Side-chain swaps in an antibody Fv against a VapC family toxin

The starting design is an antibody Fv whose heavy-chain and light-chain loops lie across strands, loops and helix ends of its target, a type II toxin-antitoxin VapC family toxin from a Deltaproteobacteria bacterium. Every structure and outcome here is a computed prediction, and none comes from an assay.

Target sequence: MDRRVTSRWLFDTSVYVAVLRDEAFAREFRPRYLRDIPHTHFSSVVAQELLAGARTPRHERQAGALYEPFERARRFVTPSHRVWKETGTLLAALARKQPRLRSKLARGFLNDVLIALSARGIGAAVVTRNGEDFRLIQQFRTFGLDVI

Starting design: VH: QVQLQQSDAELVKPGASVKISCKASGYDEDEYVMHWAKQKPEQGLEWIGYIDPNDGDTKYNEKFKGKATLTADKSSSTAYMQLNSLTSEDSAVYFCKRGFADHWGQGTTLTVSS VL: DIQMTQSPASLSVSVGETVTITCRASENIKNFLAWYQQKQGKSPQLLVYAASNLADGVPSRFSGSGSGTQYSLKINSLQSEDFGSYYCQHSLVYPRTFGGGTRLEIK

The predicted pose of the binder on its target:
Amino acid sequence: MDRRVTSRWLFDTSVYVAVLRDEAFAREFRPRYLRDIPHTHFSSVVAQELLAGARTPRHERQAGALYEPFERARRFVTPSHRVWKETGTLLAALARKQPRLRSKLARGFLNDVLIALSARGIGAAVVTRNGEDFRLIQQFRTFGLDVI
Amino acid sequence: QVQLQQSDAELVKPGASVKISCKASGYDEDEYVMHWAKQKPEQGLEWIGYIDPNDGDTKYNEKFKGKATLTADKSSSTAYMQLNSLTSEDSAVYFCKRGFADHWGQGTTLTVSS
Amino acid sequence: DIQMTQSPASLSVSVGETVTITCRASENIKNFLAWYQQKQGKSPQLLVYAASNLADGVPSRFSGSGSGTQYSLKINSLQSEDFGSYYCQHSLVYPRTFGGGTRLEIK
């Protein structure tokens, strides 16, 4: 079967957590992962989230196994000063336009914005299992979003 | 605020080469990927390819492989497209644009005339 | 490559009318779709991204809709500044192909 050239991708934390914890998902996702990995970048925000969720040295090694190949391949993305500033601007605009969501803004939505804006900066689309948060961000800034 | 300023219109003979530039202002170290497109007067837009100025990564539309070469100079915030072995079919307006098409350059008209 | 079929190729309409332009993709593009407006002699300007999000500064009389393979741009109560050409483009995979365009002319 012929395969076309895919976009640049950036998987968010929800995808990697599912790969580690959901055997059926991991099996179903494997063909896509293997095809898309040469075109995929890894976010430092995602690495931070995976490591923060690691409760044992074994969990830390699992997280490292996911992101370390991207460090060696120079396909690791860290939010720049500009991305941090734009994140602040976006959060302020959202708080003004949708005040009911202010408590959501205080609980880790920040990381989703950093991921989305980092992906936008390198021309990558975000791949996520969390469509609601990223679609909300998409109302304020352009970026590619693939909800799986 | 980002602005994309392209080089001036070119009039060239068949067989020649041309290099079109696209300078980003307001651009910082966190550079967006630069895309290029072609537009002929009677035809629509065609995507040519992109370049990532951070590492030089490129992707090309197969139609333009061998015709177009994309480069970038990160220190001057300038992307370049070189077009080789020009024919009348290469006469068009060429645009640079940012990632998911937030900003476009003003266009560079290329006329290939015998 | 993903083919983008845009219709109509041209329209002649009056100020105040409502217009719908459509774009069909040869396969599911997962809302990776943008709409552009291009006035004579100018570069394209983004109107809609991700199928339905209005770009900054675009009047609310513009709206995008659709999913899968079928997408539409609607212009309510046309204004004189809306005349020009309109293009769709997908961004799911490479090459990022454009629709053939729609020229919107004053009647």
């Amino acid at each position: 079967m012929d395969r076309r050239v895919t976009s640049r991708w950036l998987f968010d934390t929800s995808v990697y957590v599912a790969v580690l914890r959901d055997e059926a998902f991991a099996r179903e996702f494997r063909p896509r992962y293997l095809r898309d990995i040469p075109h995929t970048h890894f976010s430092s925000v995602v690495a931070q989230e995976l490591l923060a969720g690691a409760r044992t040295p074994r969990h830390e090694r699992q997280a490292g196994a996911l992101y370390e190949p991207f460090e060696r391949a120079r396909r690791f993305v860290t939010p720049s000063h500009r991305v941090w500033k734009e994140t602040g601007t976006l959060l302020a605009a959202l708080a003004r336009k949708q005040p009911r969501l202010r408590s959501k803004l205080a609980r880790g939505f920040l990381n989703d914005v950093l991921i989305a804006l980092s992906a936008r900066g390198i021309g990558a689309a975000v791949v996520t299992r969390n469509g609601e948060d990223f679609r909300l961000i998409q109302q304020f800034r352009t970026f590619g979003l693939d909800v799986i | 605020q980002v602005q994309l300023q392209q080089s001036d219109a070119e009039l060239v003979k068949p067989g020649a080469s041309v290099k079109i530039s696209c300078k980003a202002s307001g651009y910082d170290e966190d550079e967006y990927v630069m895309h290029w497109a072609k537009q002929k007067p009677e035809q629509g837009l065609e995507w040519i390819g992109y370049i990532d100025p951070n590492d030089g990564d490129t992707k090309y539309n197969e139609k333009f492989k061998g015709k177009a070469t994309l480069t970038a100079d990160k220190s001057s915030s300038t992307a370049y497209m070189q077009l080789n072995s020009l024919t009348s079919e290469d006469s068009a307006v060429y645009f640079c644009k940012r990632g998911f098409a937030d900003h476009w350059g003003q266009g560079t008209t290329l006329t290939v005339s015998s | 490559d993903i083919q983008m079929t845009q219709s109509p190729a041209s329209l002649s309409v009056s100020v105040g009318e409502t217009v719908t332009i459509t774009c069909r993709a040869s396969e599911n593009i997962k809302n990776f779709l943008a709409w552009y407006q291009q006035k004579q002699g100018k570069s394209p300007q983004l109107l809609v991204y991700a199928a339905s999000n209005l770009a900054d500064g675009v009047p609310s009389r513009f709206s995008g809709s659709g999913s899968g393979t079928q997408y539409s741009l609607k212009i309510n109560s046309l204004q004189s500044e809306d005349f020009g050409s309109y293009y769709c483009q997908h961004s799911l995979v490479y090459p990022r192909t454009f629709g053939g365009g729609t020229r919107l002319e004053i009647k």

Numbering is sequential along each chain, not by an antibody scheme. Heavy-chain D52 and D57 pair with target R8, while heavy-chain Y32, V33 and F100 cover target G121 to A124. Light-chain CDR-L3 follows target R4 to S7, and light-chain F32 rests on target A125 and G144 to D146. Each mutant is built on and compared with the baseline, the best design so far.

1. Q: Light-chain Y49, in the framework, hydrogen-bonds to the backbone of target Q138 and lies against Q138, R141 and T142. Heavy-chain D102, in CDR-H3, has no lasting contact. With light-chain Y49→W and heavy-chain D102→E, would the complex be more or less stable? A: Much less stable, the model predicts, and it finds no reliable pose. Tryptophan may fit the tyrosine's site poorly, but this mutant cannot separate the swaps.

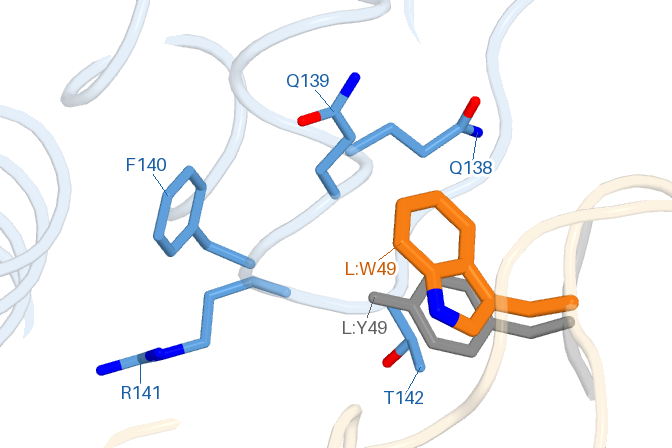
Light-chain Y49→W overlaid on the baseline pose near target Q138 to T142, with the old side chain gray, the new one orange and target residues blue. In every panel, a dashed line is a polar contact in that particular model; the discussion ignores those that don't recur across predictions.

2. Q: Heavy-chain Y32, in CDR-H1, rests on target G121, while heavy-chain E29, N54 and G99 make no regular contact. If E29→F, Y32→F, N54→S and G99→P were the only differences, would binding remain the same? A: No, predicted binding falls steeply, with no convincing placement. Proline might distort CDR-H3, though there are no contacts to show which swap matters.

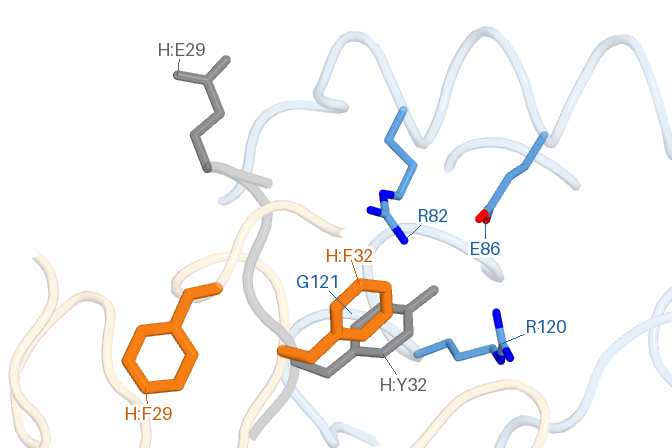
Heavy-chain Y32→F and E29→F overlaid on the baseline pose, with target R82, E86, R120 and G121.

3. Q: Heavy-chain D52 and light-chain E27 form salt bridges with target R8 and R4, respectively. Light-chain L92 and Y94 bond through their backbones to target S7 and V5. How would you characterise the impact of heavy-chain D52→W with light-chain E27→G, L92→H and Y94→L on the bound state? A: It is severely destabilised in the prediction, and the pose is uncertain. Removing acids and an aromatic ring together may strip too much from the target's arginine-rich N-terminal stretch.

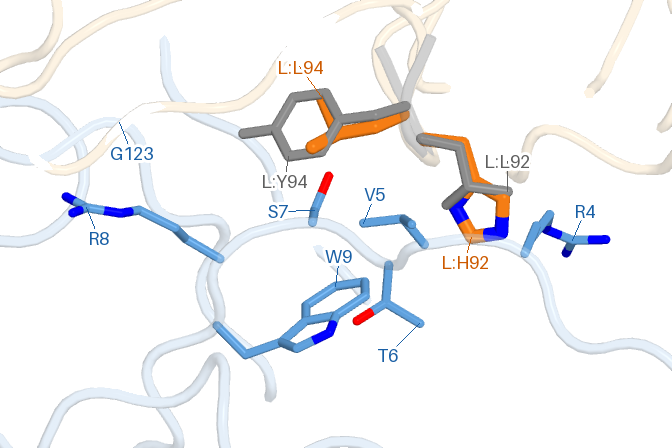
Light-chain Y94→L and L92→H overlaid on the baseline pose, with target R4 to W9 and G123.

4. Q: Light-chain S91, in CDR-L3, makes a backbone hydrogen bond to target S7. What would you expect S91→D to do to the strength of binding, if anything? A: Probably weaken it greatly, since the model no longer docks the Fv with confidence. Aspartate has the same backbone groups, so that bond alone is no explanation. Its charge or extra size may unsettle the loop.

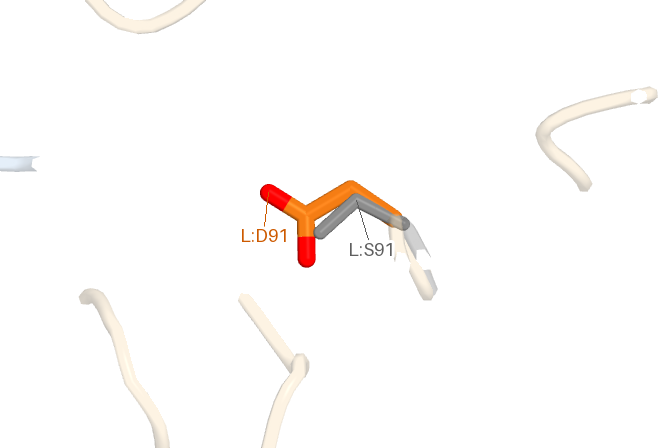
Light-chain S91→D, with no target residue near enough to be drawn.

5. Q: Heavy-chain A101, in CDR-H3, has no persistent contact with the target. Is binding gained or reduced with A101→Y? A: Gained, by prediction, and this mutant becomes the baseline. The tyrosine lies against target T142, apparently covering loop surface that alanine cannot reach. Heavy-chain F100 also trades target F143 for A125, and light-chain F32 picks up target W9.

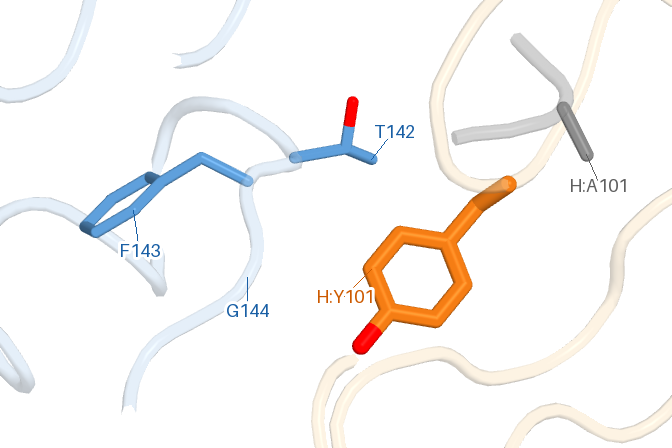
Heavy-chain A101→Y beside target T142, F143 and G144.

6. Q: Heavy-chain Y32 now hydrogen-bonds to target R120 and rests on R120 and G121. Light-chain L92 bonds through its backbone to target S7. With heavy-chain Y32→F and light-chain L92→Q, would the complex be more or less stable? A: Far less stable, as computed, with no trustworthy pose. The swaps remove a hydroxyl and make a nonpolar side chain polar. Either could matter in this setting, and neither is tested alone.

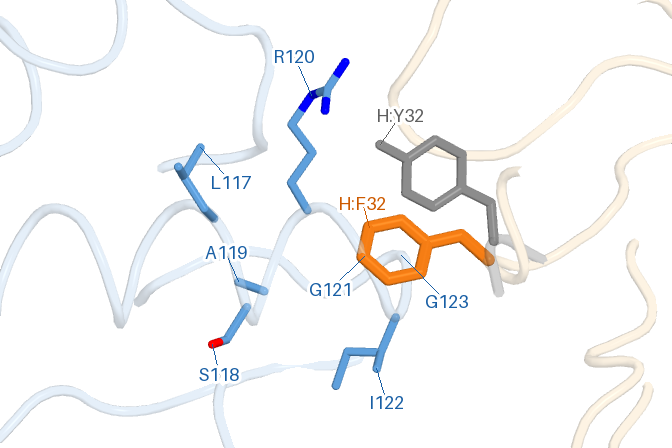
Heavy-chain Y32→F overlaid on the baseline pose, with target L117 to G123.

7. Q: Heavy-chain D52, in CDR-H2, pairs with target R8, and heavy-chain Y101 covers target T142. If D52→Y and Y101→D were the only differences, would binding remain the same? A: No, it is predicted to drop sharply. Y52 contacts target R8 and I122 but cannot form a salt bridge, and D101 merely grazes target R120. Heavy-chain F100 slips from target A124, A125 and G144 toward R120 and G121. Losing the ring at 101 plausibly unseats CDR-H3, though the other swap may contribute.

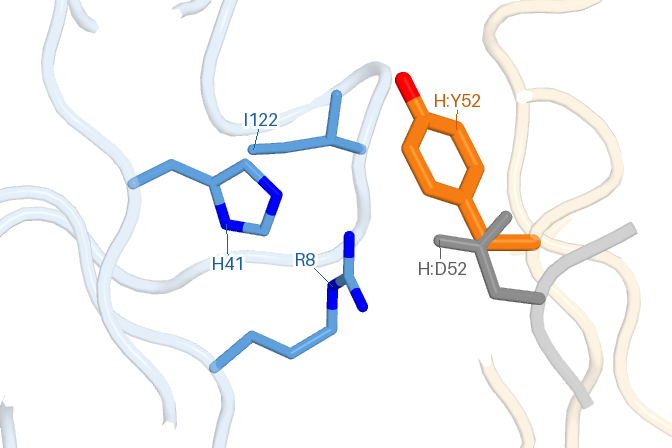
Heavy-chain D52→Y with target R8, H41 and I122.

8. Q: Light-chain V93, in CDR-L3, only brushes target R4 to S7 in this baseline, and heavy-chain D102 has no regular contact. How would you characterise the impact of light-chain V93→Y with heavy-chain D102→E on the bound state? A: It is stabilised in the model, and both swaps join the baseline. Y93 settles against target R4 and T6, while E102 still finds no steady partner. Heavy-chain F100 lets go of target A124, and light-chain F32 of target W9. The contacts suggest the broader ring at 93 helps, although the swaps come together.

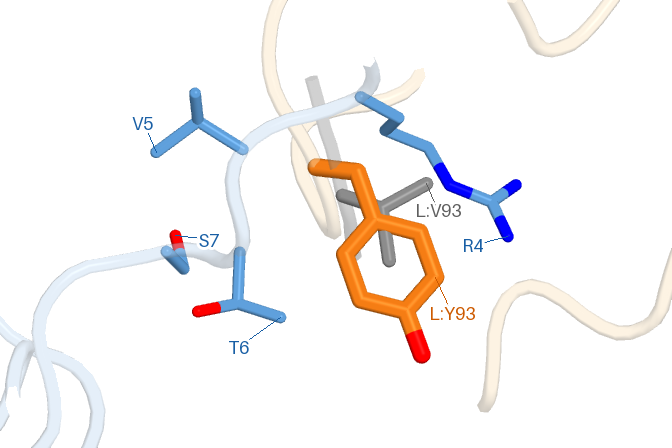
Light-chain V93→Y beside target R4 to S7.

9. Q: Light-chain Y93 lies against target R4 and T6. What would you expect Y93→R to do to the strength of binding, if anything? A: Weaken it greatly, according to the prediction. Arginine keeps only target T6, the pose moves, and heavy-chain D30 and E31 lose contacts with target R82 and R120, respectively. A positive charge probably sits badly beside target R4, where a neutral ring can lie comfortably.

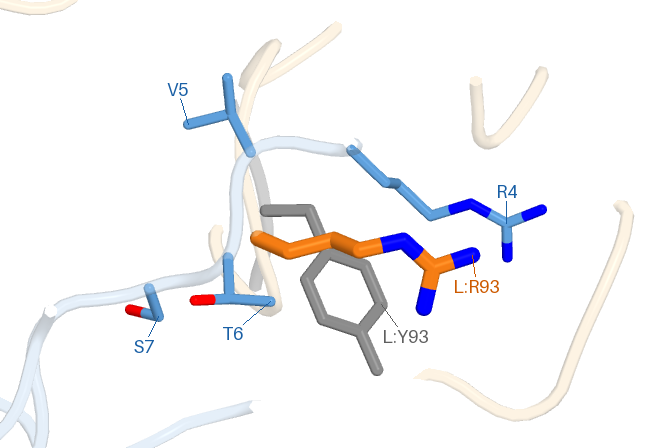
Light-chain Y93→R beside target R4 to S7.

10. Q: Heavy-chain Y32 touches target G121 and I122, with a backbone hydrogen bond to G121, and heavy-chain D52 pairs with target R8. Light-chain E27 pairs with target R4, and light-chain L92 has its backbone bond to target S7. Is binding gained or reduced with heavy-chain Y32→F and D52→L plus light-chain E27→D and L92→W? A: Predicted binding is gained, and all four swaps enter the baseline. Heavy-chain F32 stays on target G121, and L52 meets target I122. Light-chain D27 keeps the salt bridge, and W92 reaches target W9 and D146. Heavy-chain D30 gains a salt bridge to target R82 as heavy-chain E31 loses one to R120. New hydrophobic contact may outweigh the lost polar bonds, but no single swap can be credited. Y32→F, present in mutants 2 and 6, is evidently tolerated in this company.

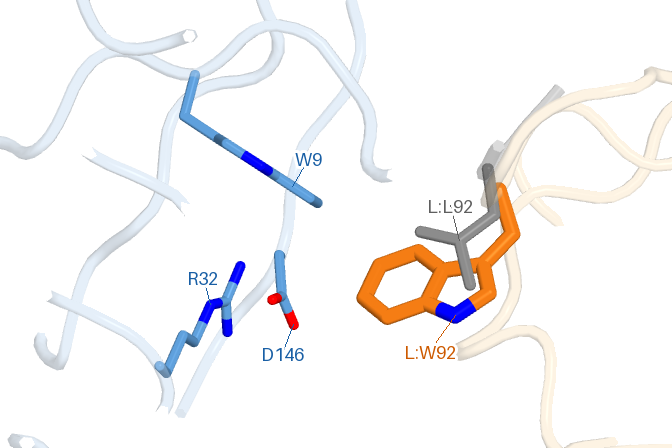
Light-chain L92→W with target W9, R32 and D146.

11. Q: Heavy-chain D57 and light-chain K30 form salt bridges with target R8 and D146, respectively. Heavy-chain E31 skims target G121 and I122, and heavy-chain E102 skims T142. With heavy-chain E31→I, D57→W and E102→Y plus light-chain K30→N, would the complex be more or less stable? A: Much less stable by prediction, with no dependable pose. Removing the charges behind those salt bridges is a plausible cause, although the added bulk could also interfere.

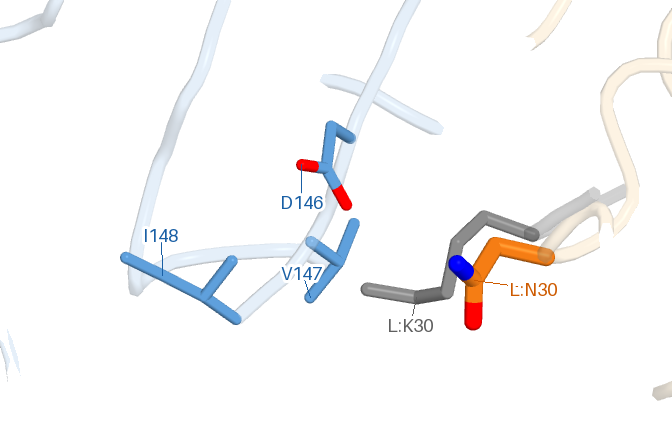
Light-chain K30→N overlaid on the baseline pose, with target D146, V147 and I148.

12. Q: Light-chain Y49 hydrogen-bonds to the backbone of target Q138 and touches Q138 and T142. If Y49→W were the only difference, would binding remain the same? A: No, computed binding decreases greatly. Tryptophan touches target Q138, R141 and T142 but lacks the hydrogen bond, and heavy-chain F100 loses target A124 and A125. The larger ring seems to sacrifice a polar anchor and disturb nearby packing, which could also account for mutant 1.

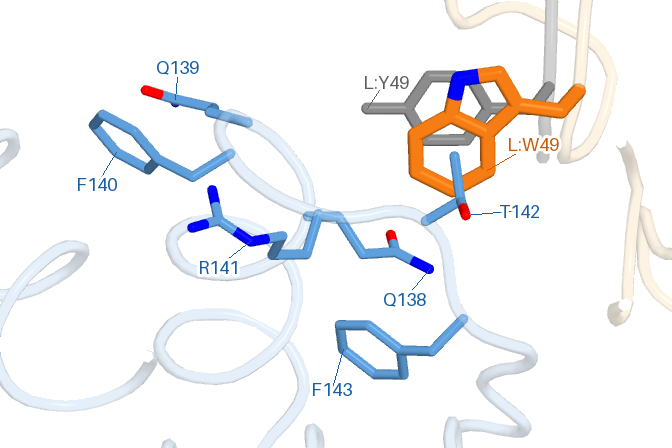
Light-chain Y49→W beside target Q138 to F143.

13. Q: Light-chain F32, in CDR-L1, rests on target A125, G144, L145 and D146. How would you characterise the impact of light-chain F32→W on the bound state? A: It is destabilised in the prediction. Tryptophan adds target V5 and a hydrogen bond to the L145 backbone, but leaves D146, and the pose shifts. Heavy-chain E31 gains bonds to target R8 and G121, while heavy-chain Y27, F32 and V33 lose contacts with target R82, G121 and G123, respectively. The bigger ring apparently fits only by displacing the rest of the interface.

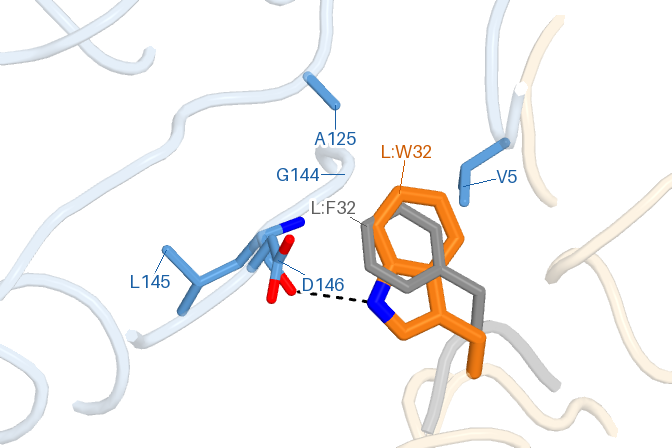
Light-chain F32→W with target V5, A125 and G144 to D146.

14. Q: Heavy-chain D28 grazes target R82 and R120, heavy-chain V33 sits on target G123, and heavy-chain F100 covers target G123 to A125 and G144. Light-chain Y49 bonds to target Q138. What would you expect heavy-chain D28→Y, V33→S and F100→P plus light-chain Y49→H to do to binding, if anything? A: Probably weaken it, as the model predicts. Heavy-chain Y28 reaches target R82, S33 makes only glancing contact, and P100 has no lasting partner. Light-chain H49 preserves the hydrogen bond. Heavy-chain E31 and E102 gain salt bridges, while heavy-chain Y27 and D30 lose their bonds to target R82. Uncovering the patch beneath F100 is a likely cost, though it is not isolated.

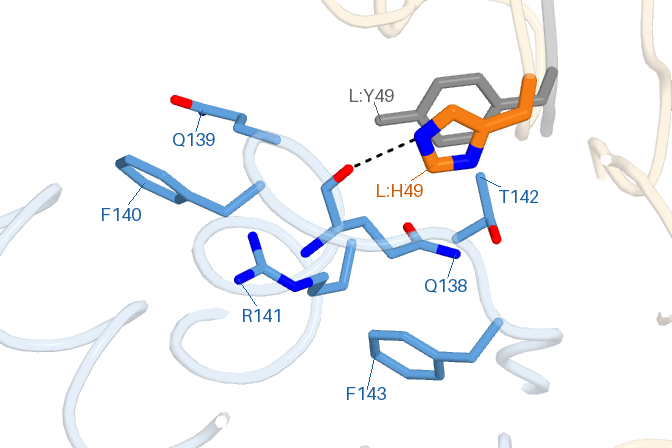
Light-chain Y49→H beside target Q138 to F143.

The best design overall is mutant 10, carrying heavy-chain Y32→F, D52→L, A101→Y and D102→E with light-chain E27→D, L92→W and V93→Y. It is predicted to bind far better than the starting design, with a confidently modelled interface.

Final design: VH: QVQLQQSDAELVKPGASVKISCKASGYDEDEFVMHWAKQKPEQGLEWIGYILPNDGDTKYNEKFKGKATLTADKSSSTAYMQLNSLTSEDSAVYFCKRGFYEHWGQGTTLTVSS VL: DIQMTQSPASLSVSVGETVTITCRASDNIKNFLAWYQQKQGKSPQLLVYAASNLADGVPSRFSGSGSGTQYSLKINSLQSEDFGSYYCQHSWYYPRTFGGGTRLEIK

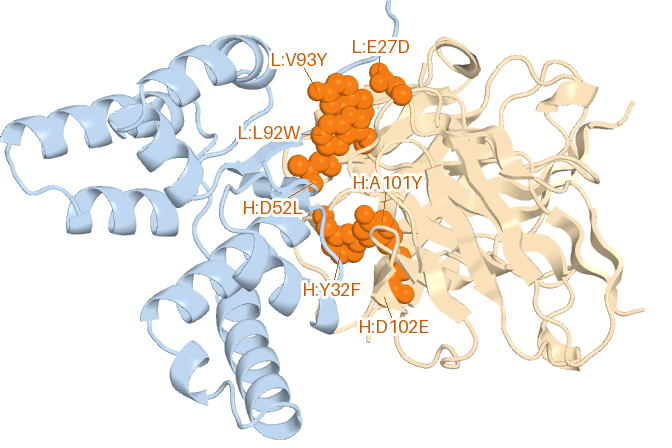
The whole final complex, with the target pale blue, the binder pale orange and side chains that differ from the start as orange spheres.

The predictions favor aromatic cover for the target's small residues and loops: heavy-chain F100 over target G123 to A125 and G144, heavy-chain Y101 on target T142, light-chain F32 beside target G144 to D146, and light-chain Y93 along target R4 to T6. Light-chain W92 on target W9 and heavy-chain L52 on target I122 fit this hydrophobic pattern, though they are supported only as part of a group.

Around these, the favored design matches charges, with acids at heavy-chain 30 and 57 and light-chain 27 facing target R82, R8 and R4, and light-chain K30 facing target D146. Light-chain Y49 and the backbone of light-chain Y94 hydrogen-bond to the target backbone at Q138 and V5.

The predictions disfavor tryptophan at light-chain 32 or 49, aspartate at light-chain 91 and arginine at light-chain 93. Less directly, they warn against removing the CDR-H3 rings or several salt bridges at once. Larger side chains appear to help where they reach uncovered surface without dislodging their neighbours.